# Reshaping an antibody Fv against a NUMOD1 domain protein

The starting design was an antibody Fv that had no reliably modelled position on its target, a NUMOD1 domain-containing DNA-binding protein from Mammaliicoccus. All structures and binding changes described here were computed from predicted interfaces, not measured.

Target sequence, possibly a single domain: MEFNITELNNLLKNYYKSKAEMARSLNISKSHLDKVLKGEGIGVKVIEGLKKECLIHNLEFAELTIPPKLILENQIVKSIEIIDSNNEVLASISSRDIIIKEGLDVLFNY

Starting Fv: VH: EVKLQESGPSLVKPSQTLSLTCSVTGDTDGFYGWSWIRQFPGNRLEYMGFVNYNGNTKYNPSLKSRISITRDTSKNQYYLDLNSVTTEDTAVYYCANGDLDYWGQGTTVTVSS VL: DIELTQSPATLSVTPGNSVSISCRASQSLEDSDGDNYLFWYQQKSHESPRLLIKYADELESGIPSRFSGSGSGTDFTLSINSVETEDLAVYFCQQDYDDLPTFGGGTKLEIK

The predicted pose of the binder on its target:
């Protein structure tokens, strides 16, 4: 799981008056929070704390993460679009919304 | 460098609303909200409240019925309104960041008839 | 509200001597991780407060090393080793343990 450093810092900026307040809310030290805001030291305790804070602030925890990259033909895929015969988009699925279970791969058969 | 500057009237009559502006210039990266603090004659400091970027506020309970702190992020300006002032509200008013490590110069407000 | 009681209210000192300023909190400022949410400020005449010490004992960047902080729980001390004439100021402690920051009453440092 990879975290979006910008969104972690936006959580601080938008919902806390200070780093001190955020550290208390996550039940971690101020020095540990400094690492978290750089995307480091984010283990189970911090993840559970972040999920709890997202619930408190009515935020989706997924917004703090970087979505997995989908690679097709050596290109990074940002979305999958389902189109009709006139090239009109019927549906669009962001790579952010795609979850690959552990031990599985995506295969394309042409 | 970040600079904070308070502005507003230096004289306000009793029962009126005191309105102050905090103007912020420079790189605000790492700032987590803006606080208002006042200093009475005799040096006593009182934390008044804060506003963060999404407009959430927290106020000193002693002021809760009279205080409003708002912001205009497009102008980098933060505002204090204090209703129904008395002579006991005479003070130097400071704005500061949430960590209280950057302070404006302060503006003296006298409440007098 | 968390009360902070500073002592003494006034100090007079000859340059080169050392001083200590006490701050006592009405409840513990120490969290479960051992961090103390107590801060020290210096305010010179006609200036805004300047942060000196964070978290009881962490020297703020740019502050001379003759300033130091110590203590935990309810009892905290600001120490100034070898006071200089530029240290003439009022010194405040401040807590950020709960949602309402409060300040001590201040200690005026005078130079003889």
């Amino acid at each position: 799981m990879e975290f979006n450093i910008t969104e972690l810092n936006n959580l601080l900026k938008n919902y806390y008056k200070s780093k001190a307040e955020m550290a208390r809310s996550l039940n971690i030290s101020k020095s540990h929070l400094d690492k978290v805001l750089k995307g480091e030291g984010i283990g189970v305790k911090v993840i559970e704390g972040l999920k709890k804070e997202c619930l408190i602030h009515n935020l989706e925890f997924a917004e703090l993460t970087i979505p997995p990259k989908l690679i097709l033909e050596n290109q990074i895929v940002k979305s999958i679009e389902i189109i009709d015969s006139n090239n009109e988009v019927l549906a669009s699925i962001s790579s952010r919304d795609i979850i690959i279970k552990e031990g599985l791969d995506v295969l394309f058969n042409y | 460098e970040v600079k904070l500057q308070e502005s507003g009237p230096s004289l306000v009559k009793p029962s009126q609303t005191l309105s102050l502006t905090c103007s912020v210039t420079g790189d605000t990266d790492g700032f987590y909200g803006w606080s208002w603090i006042r200093q009475f004659p005799g040096n006593r400091l009182e934390y008044m409240g804060f506003v963060n970027y999404n407009g959430n506020t927290k106020y000193n309970p002693s002021l809760k019925s009279r205080i409003s702190i708002t912001r205009d992020t497009s102008k980098n300006q933060y505002y204090l309104d204090l209703n129904s002032v008395t002579t006991e509200d005479t003070a130097v008013y400071y704005c500061a960041n949430g960590d209280l490590d950057y302070w404006g110069q302060g503006t003296t407000v006298t409440v007098s008839s | 509200d968390i009360e902070l009681t500073q002592s003494p209210a006034t100090l007079s000192v000859t340059p080169g001597n050392s001083v200590s300023i006490s701050c006592r909190a009405s409840q513990s400022l120490e969290d479960s991780d051992g961090d103390n949410y107590l801060f020290w400020y210096q305010q010179k005449s006609h200036e805004s407060p300047r942060l000196l010490i964070k978290y009881a004992d962490e020297l703020e960047s740019g502050i001379p090393s003759r300033f130091s902080g110590s203590g935990s729980g309810t009892d905290f001390t600001l120490s100034i080793n070898s006071v200089e004439t530029e240290d003439l100021a009022v010194y405040f402690c401040q807590q950020d343990y709960d949602d309402l920051p409060t300040f001590g009453g201040g200690t005026k440092l005078e130079i003889k």

Antibody residues are marked HC (heavy chain) or LC (light chain), and unmarked residues belong to the target. Numbering is sequential along each chain. Each mutant was built on, and compared with, the best design so far, called the baseline.

## LC D33E + D96E

Two aspartates, in CDR-L1 and CDR-L3, were lengthened to glutamate. Without a dependable pose, neither had known partners.

Predicted affinity rose, and this mutant became the baseline. LC Glu33 lay against Ile28 and Ser29 and formed a salt bridge with Lys45. LC Glu96 paired with Lys17, hydrogen-bonded to Ser18, touched Ala20 and made a backbone hydrogen bond to Arg24. The extra methylenes probably brought the carboxylates within reach of the lysines, though neither mutation was tested alone.

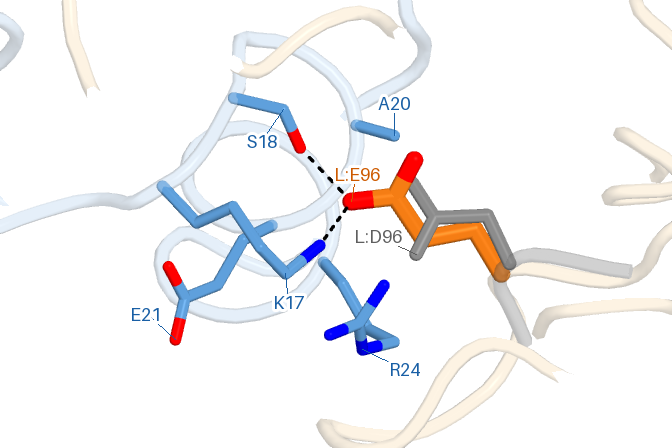
LC D96E is shown with the old side chain gray, the new one orange, and target Lys17, Ser18, Ala20, Glu21 and Arg24 blue. Each close-up shows one of several predicted models, with close polar atoms joined by dashes; the text follows the consensus of the predictions, so the two can differ.

## LC Y37D + Y55I + D99T + P101E

LC Tyr37 (CDR-L1) had rested on Ala20, and LC Tyr55 (CDR-L2) on Lys30. In CDR-L3, LC Asp99 had paired with Arg24 despite the nearby charge of Glu21, and LC Pro101 had touched Lys17.

The set was computed to be strongly unfavorable, leaving no reliable pose. Losing aromatic surface and a salt bridge together may have been too much.

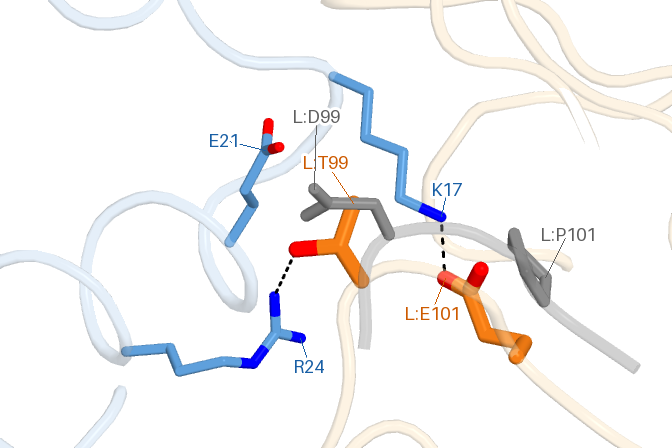
LC D99T + P101E appear beside target Lys17, Glu21 and Arg24.

## HC Y32F + F50S + Y53M + D99M

HC Tyr32 (CDR-H1) had covered Leu12, Lys13, Ser18 and Lys19. In CDR-H2, HC Phe50 had met Lys17 and HC Tyr53 had met Lys13, while HC Asp99 (CDR-H3) had hydrogen-bonded to the Lys19 backbone.

Predicted affinity fell sharply, and the Fv could no longer be placed with confidence. Aromatic rings pack well along lysine side chains, so their removal was a plausible cause, as was the lost hydrogen bond.

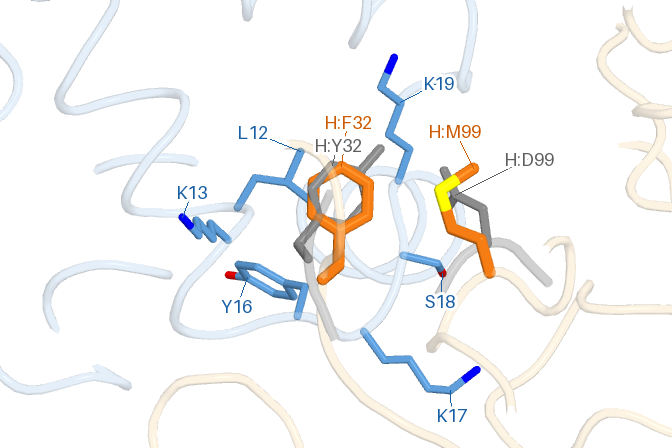
HC Y32F + D99M are drawn with target Leu12, Lys13 and Tyr16 through Lys19.

## HC F31S + F50Y + N52T + N56R

HC Phe31 (CDR-H1) had only grazed Lys13. In CDR-H2, HC Phe50 had leaned on Lys17, HC Asn52 had bonded to the Asn14 backbone, and HC Asn56 had brushed Asn14 and Tyr15.

The modelled interaction got stronger, and the mutations were kept. HC Tyr50 stayed on Lys17 and added a hydrogen bond to Glu21. HC Thr52 settled against Tyr15 and Tyr16, while HC Ser31 had no lasting partner. HC Arg56 bonded to the Tyr15 backbone and formed a salt bridge with Glu21. Supplying this acidic residue with a donor and a countercharge likely helped.

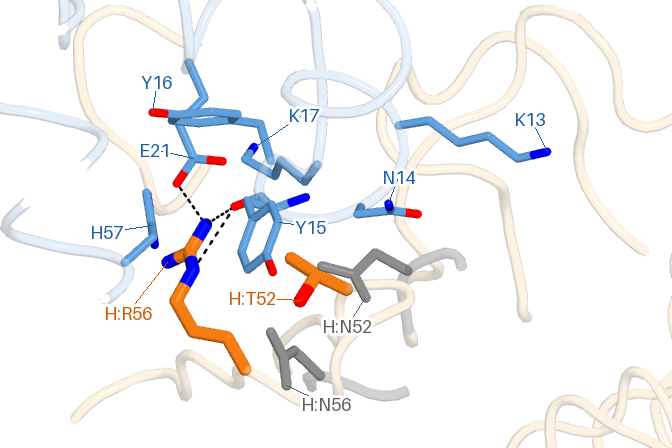
HC N52T + N56R are seen with target Lys13 through Lys17, Glu21 and His57.

## HC Y53S + N54R

Both CDR-H2 residues had rested on Asn14. HC Asn54 had also touched Tyr15 and shared a backbone-to-backbone hydrogen bond with Asn14.

This mutant underperformed badly in silico. HC Ser53 hydrogen-bonded to Asn14, and HC Arg54 lay against Asn14 and Tyr15, but the ring and the backbone bond were gone. Added positive charge may also have suited this lysine-rich surface poorly.

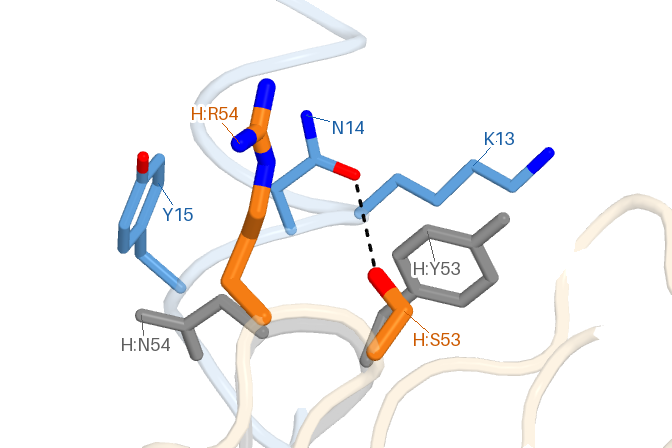
HC Y53S + N54R are shown near target Lys13, Asn14 and Tyr15.

## HC Y32F + LC Y37A

HC Tyr32 had contacted Leu12, Lys13, Lys17 and Ser18, and LC Tyr37 had contacted Ala20 and Arg24.

The pair was predicted to be harmless but no improvement, so the baseline stood. HC Phe32 kept the same partners, suggesting that the hydroxyl was dispensable. LC Ala37 lost touch with the target, a loss perhaps offset by new heavy-chain contacts with Lys13, Lys17 and Glu21.

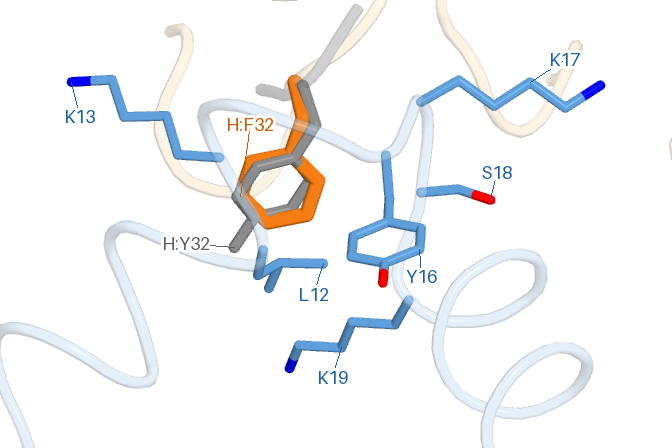
HC Y32F is drawn among target Leu12, Lys13 and Tyr16 through Lys19.

## HC G30S + LC Y97L

HC Gly30 (CDR-H1) had no consistent contact, and LC Tyr97 (CDR-L3) had just skimmed Arg24.

The combination was computed to be favorable and became the baseline. HC Ser30 remained unengaged, but the LC Leu97 backbone bonded to Arg24. Framework HC Tyr47 and the backbone of HC Gly98 now reached Lys17, although HC Tyr50 lost its bond to Glu21. The benefit may have come from loops seating differently.

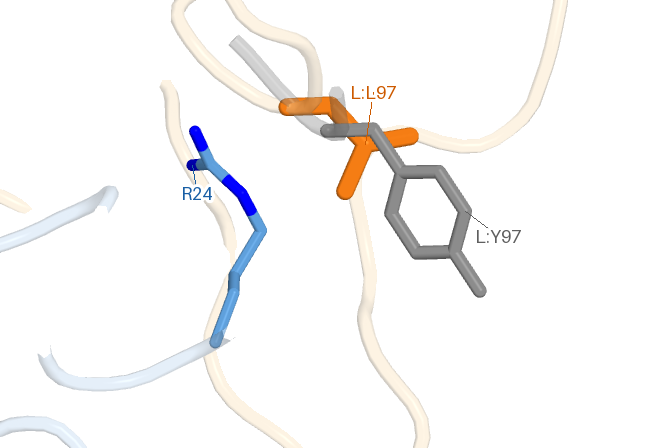
LC Y97L appears next to target Arg24.

## HC G33A + T52Y + R56N + LC E96Q

HC Gly33 (CDR-H1) had grazed Tyr16 and Lys17, and HC Thr52 had touched Tyr15 and Tyr16. HC Arg56 and LC Glu96 had held salt bridges to Glu21 and Lys17, respectively.

The modelled interaction got much weaker. The pose shifted, and although HC Ala33 and HC Tyr52 contacted Lys17, neither HC Asn56 nor LC Gln96 held a partner. Replacing both charges with neutral amides was the likeliest cause.

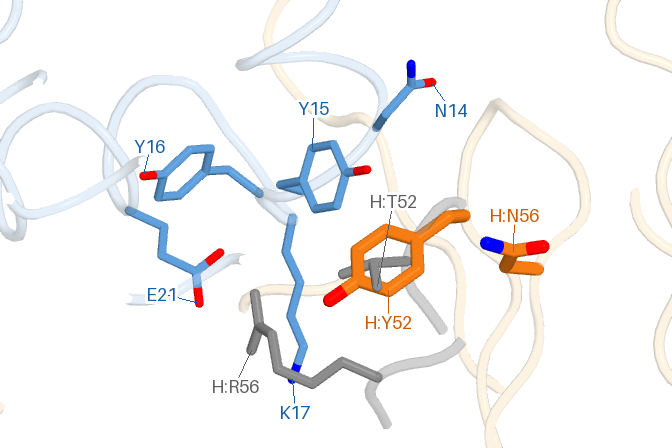
HC T52Y + R56N are shown with target Asn14 through Lys17 and Glu21.

## HC N54D + L100M + LC A56N

HC Asn54 had bonded to Asn14, backbone to backbone, and rested on Tyr15. HC Leu100 (CDR-H3) and LC Ala56 (CDR-L2) had no regular partners.

The mutant outperformed the baseline in silico and replaced it. HC Asp54 preserved both interactions, HC Met100 brushed Lys17, and LC Asn56 stayed clear, while neighboring LC Tyr55 reached Ala20. These small changes did not clearly explain the gain, though added negative charge may have suited the basic surface.

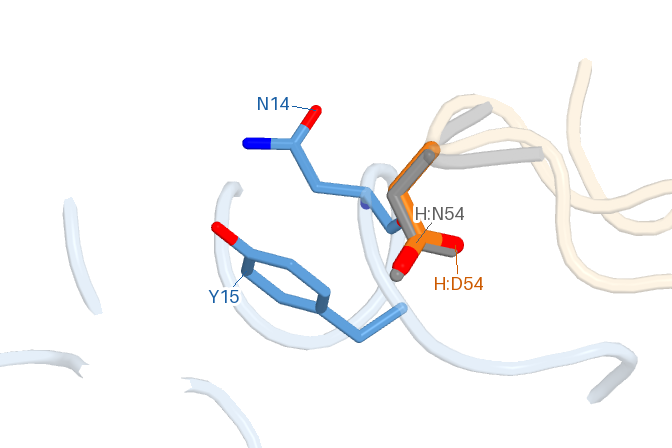
HC N54D is seen beside target Asn14 and Tyr15.

## HC G33Q + D99Q + LC D35Y + Y37V

HC Gly33 had sat at the edge of Tyr16 and Lys17, and HC Asp99 had touched Ser18 and bonded to the Lys19 backbone. In CDR-L1, LC Asp35 had touched Ser29 and bonded to the Lys30 backbone, while LC Tyr37 had covered Ala20 and Arg24.

These mutations were predicted to be very harmful, and no dependable pose remained. Lost carboxylates or crowding at the former glycine could have been responsible.

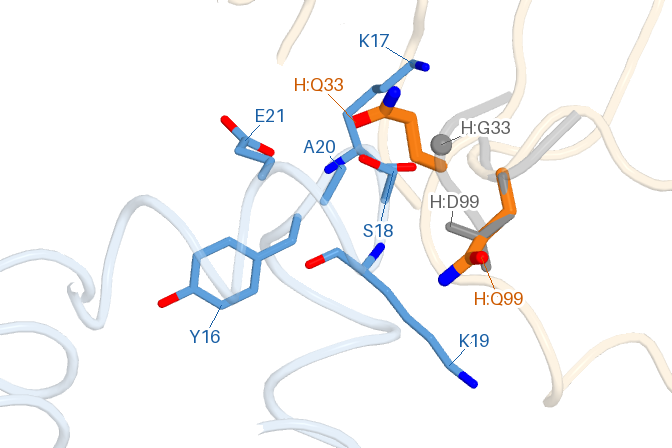
HC G33Q + D99Q, laid onto the earlier design's pose, are shown with target Tyr16 through Glu21.

## HC Y32W + S35K + G98S + LC D35Y

HC Tyr32 had lain against Leu12, Lys13 and Ser18. HC Ser35 (CDR-H1) had grazed Lys17, to which HC Gly98 (CDR-H3) had made a backbone bond. LC Asp35 had engaged Ser29 and Lys30.

Predicted affinity fell steeply, and the model found no convincing placement. Every replacement was larger, and one put a positive charge near Lys17, so crowding and repulsion were both possible.

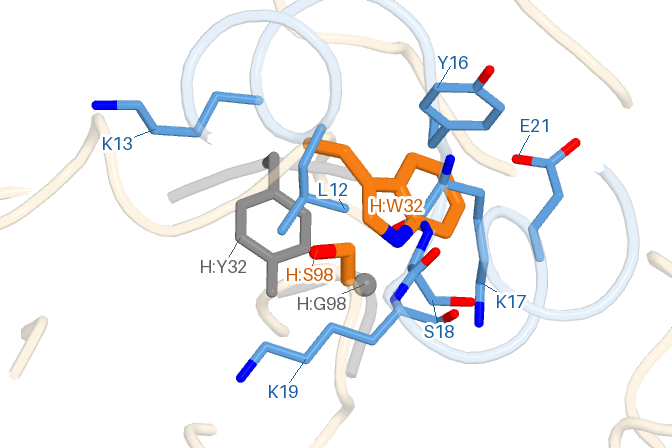
HC Y32W + G98S, overlaid on the earlier design's pose, appear with target Leu12, Lys13, Tyr16 through Lys19 and Glu21.

## HC D54L + LC E96A

HC Asp54 had engaged the Asn14 backbone and Tyr15. LC Glu96 had contacted Lys17, Ser18, Ala20 and Arg24.

The modelled interaction got weaker. HC Leu54 touched Asn14 and Tyr15 without the backbone bond, and LC Ala96 kept only its backbone bond to Arg24. HC Tyr47 and HC Gly98 also let go of Lys17, suggesting that the glutamate had helped position that lysine.

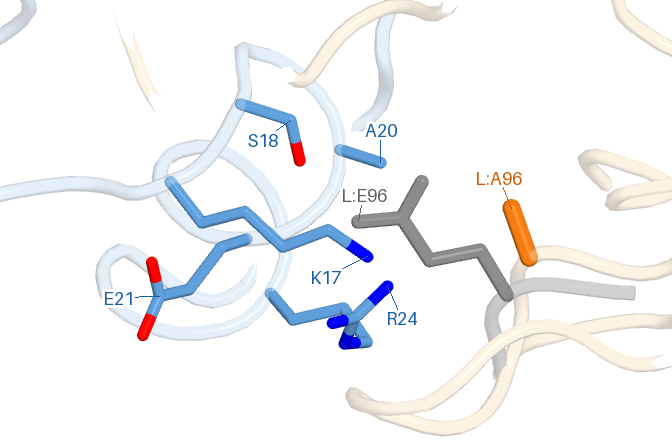
LC E96A is drawn with target Lys17, Ser18, Ala20, Glu21 and Arg24.

## HC G33A + LC D98E

HC Gly33 had made only glancing contact with Tyr16 and Lys17, as had LC Asp98 (CDR-L3) with Arg24.

Predicted affinity was essentially unchanged, and the baseline was retained. HC Ala33 nestled against Lys17, while LC Glu98 still only skimmed Arg24. There was apparently room for a methyl group, but no net benefit from the pair.

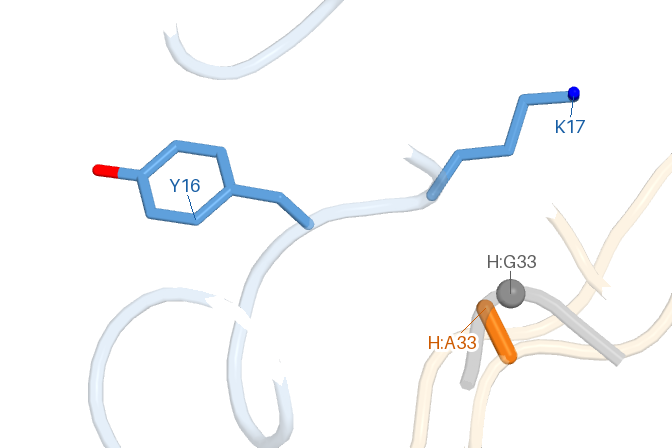
HC G33A is shown beside target Tyr16 and Lys17.

## HC T28Q + G33A + K58Y + LC D98E

The preceding pair was joined by mutations at HC Thr28 (CDR-H1), which had brushed Lys13, and HC Lys58 (CDR-H2), which had no steady partner.

This set was predicted to be helpful and was carried forward. HC Ala33 again met Lys17, while HC Gln28, HC Tyr58 and LC Glu98 made little or no contact. HC Ser31 now bonded to the backbones of Tyr16 and Lys17, and HC Tyr32 left Leu12 and Ser18 while gaining a backbone bond with Lys13. Since the pair alone had been neutral, the additions seemed to matter, perhaps by reseating CDR-H1 or removing a positive charge.

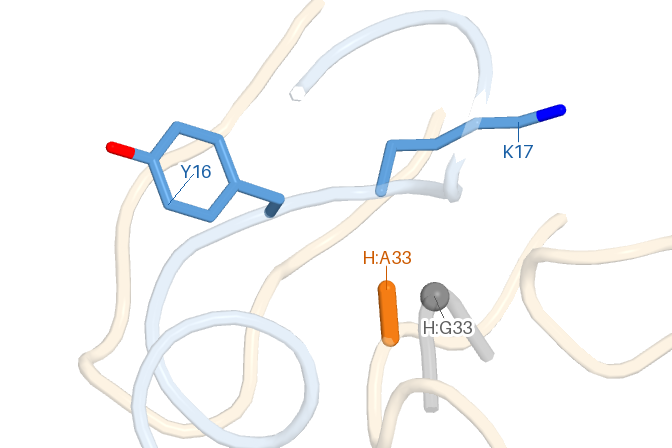
HC G33A in this mutant is drawn with target Tyr16 and Lys17.

## HC Y53K + R56D + LC D99E

HC Tyr53 had rested on Asn14, HC Arg56 had engaged Glu21 and the Tyr15 backbone, and LC Asp99 had paired with Arg24.

The mutant underperformed by a wide margin in silico. HC Lys53 and HC Asp56 disengaged, LC Glu99 merely grazed Arg24, and the recent CDR-H1 hydrogen bonds disappeared. Reversing the charge facing Glu21 was probably costly, though its effect was not isolated.

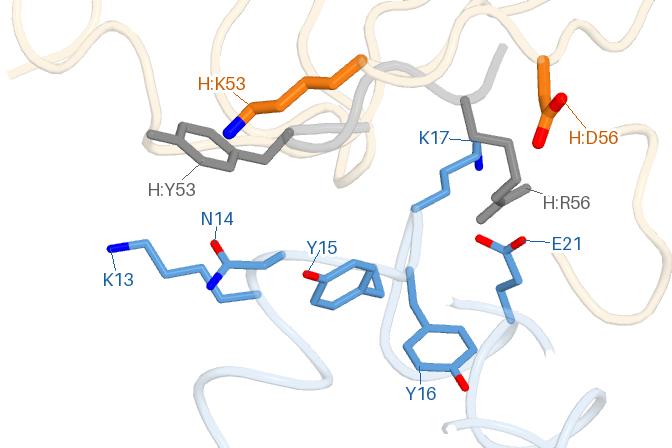
HC Y53K + R56D appear with target Lys13 through Lys17 and Glu21.

## The final design

The best design was the baseline established by HC T28Q + G33A + K58Y + LC D98E. It had a confidently modelled interface and far outperformed the starting Fv in silico.

Final Fv: VH: EVKLQESGPSLVKPSQTLSLTCSVTGDQDSSYAWSWIRQFPGNRLEYMGYVTYDGRTYYNPSLKSRISITRDTSKNQYYLDLNSVTTEDTAVYYCANGDMDYWGQGTTVTVSS VL: DIELTQSPATLSVTPGNSVSISCRASQSLEDSEGDNYLFWYQQKSHESPRLLIKYNDELESGIPSRFSGSGSGTDFTLSINSVETEDLAVYFCQQELEDLPTFGGGTKLEIK

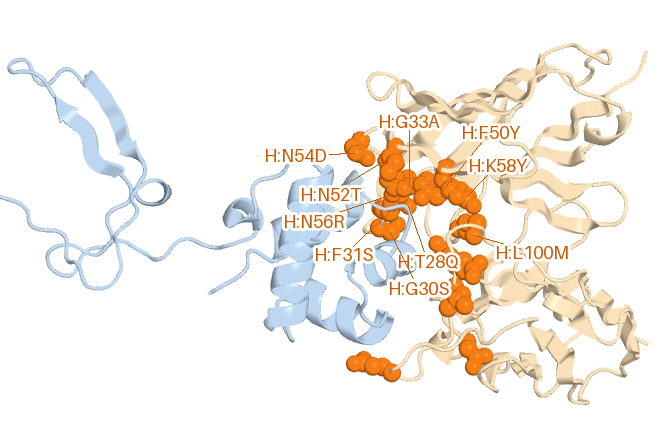
The whole final complex is shown with the target pale blue, the Fv pale orange and the side chains that differ from the start as orange spheres.

## What the predictions favored

The modelled interface centered on Lys17, in a target loop. The predictions favored surrounding it with a glutamate at LC 96, aromatic rings at HC 47 and HC 50, and small residues at HC 33 and HC 98. On the adjoining helix, Glu21 was matched by HC Arg56 and Arg24 by LC Asp99.

From Lys13 to Lys17, the exposed backbone suited hydrogen bonding by HC Ser31 and the main chain of HC Tyr32 and HC Asp54, with HC Thr52 and HC Tyr53 packing alongside. Around Ser29 to Ser31, the favored design offered acidic residues at LC 31, 33, 35 and 58 and tyrosines at LC 37 and 55, although LC Tyr37 appeared replaceable in one mutant.

The predictions disfavored mutants that removed the charge at LC 96 or HC 56, replaced the ring at HC 53, or put bulky or positive side chains near Lys17. Because mutations always came in groups, these preferences applied more firmly to combinations than to any single residue.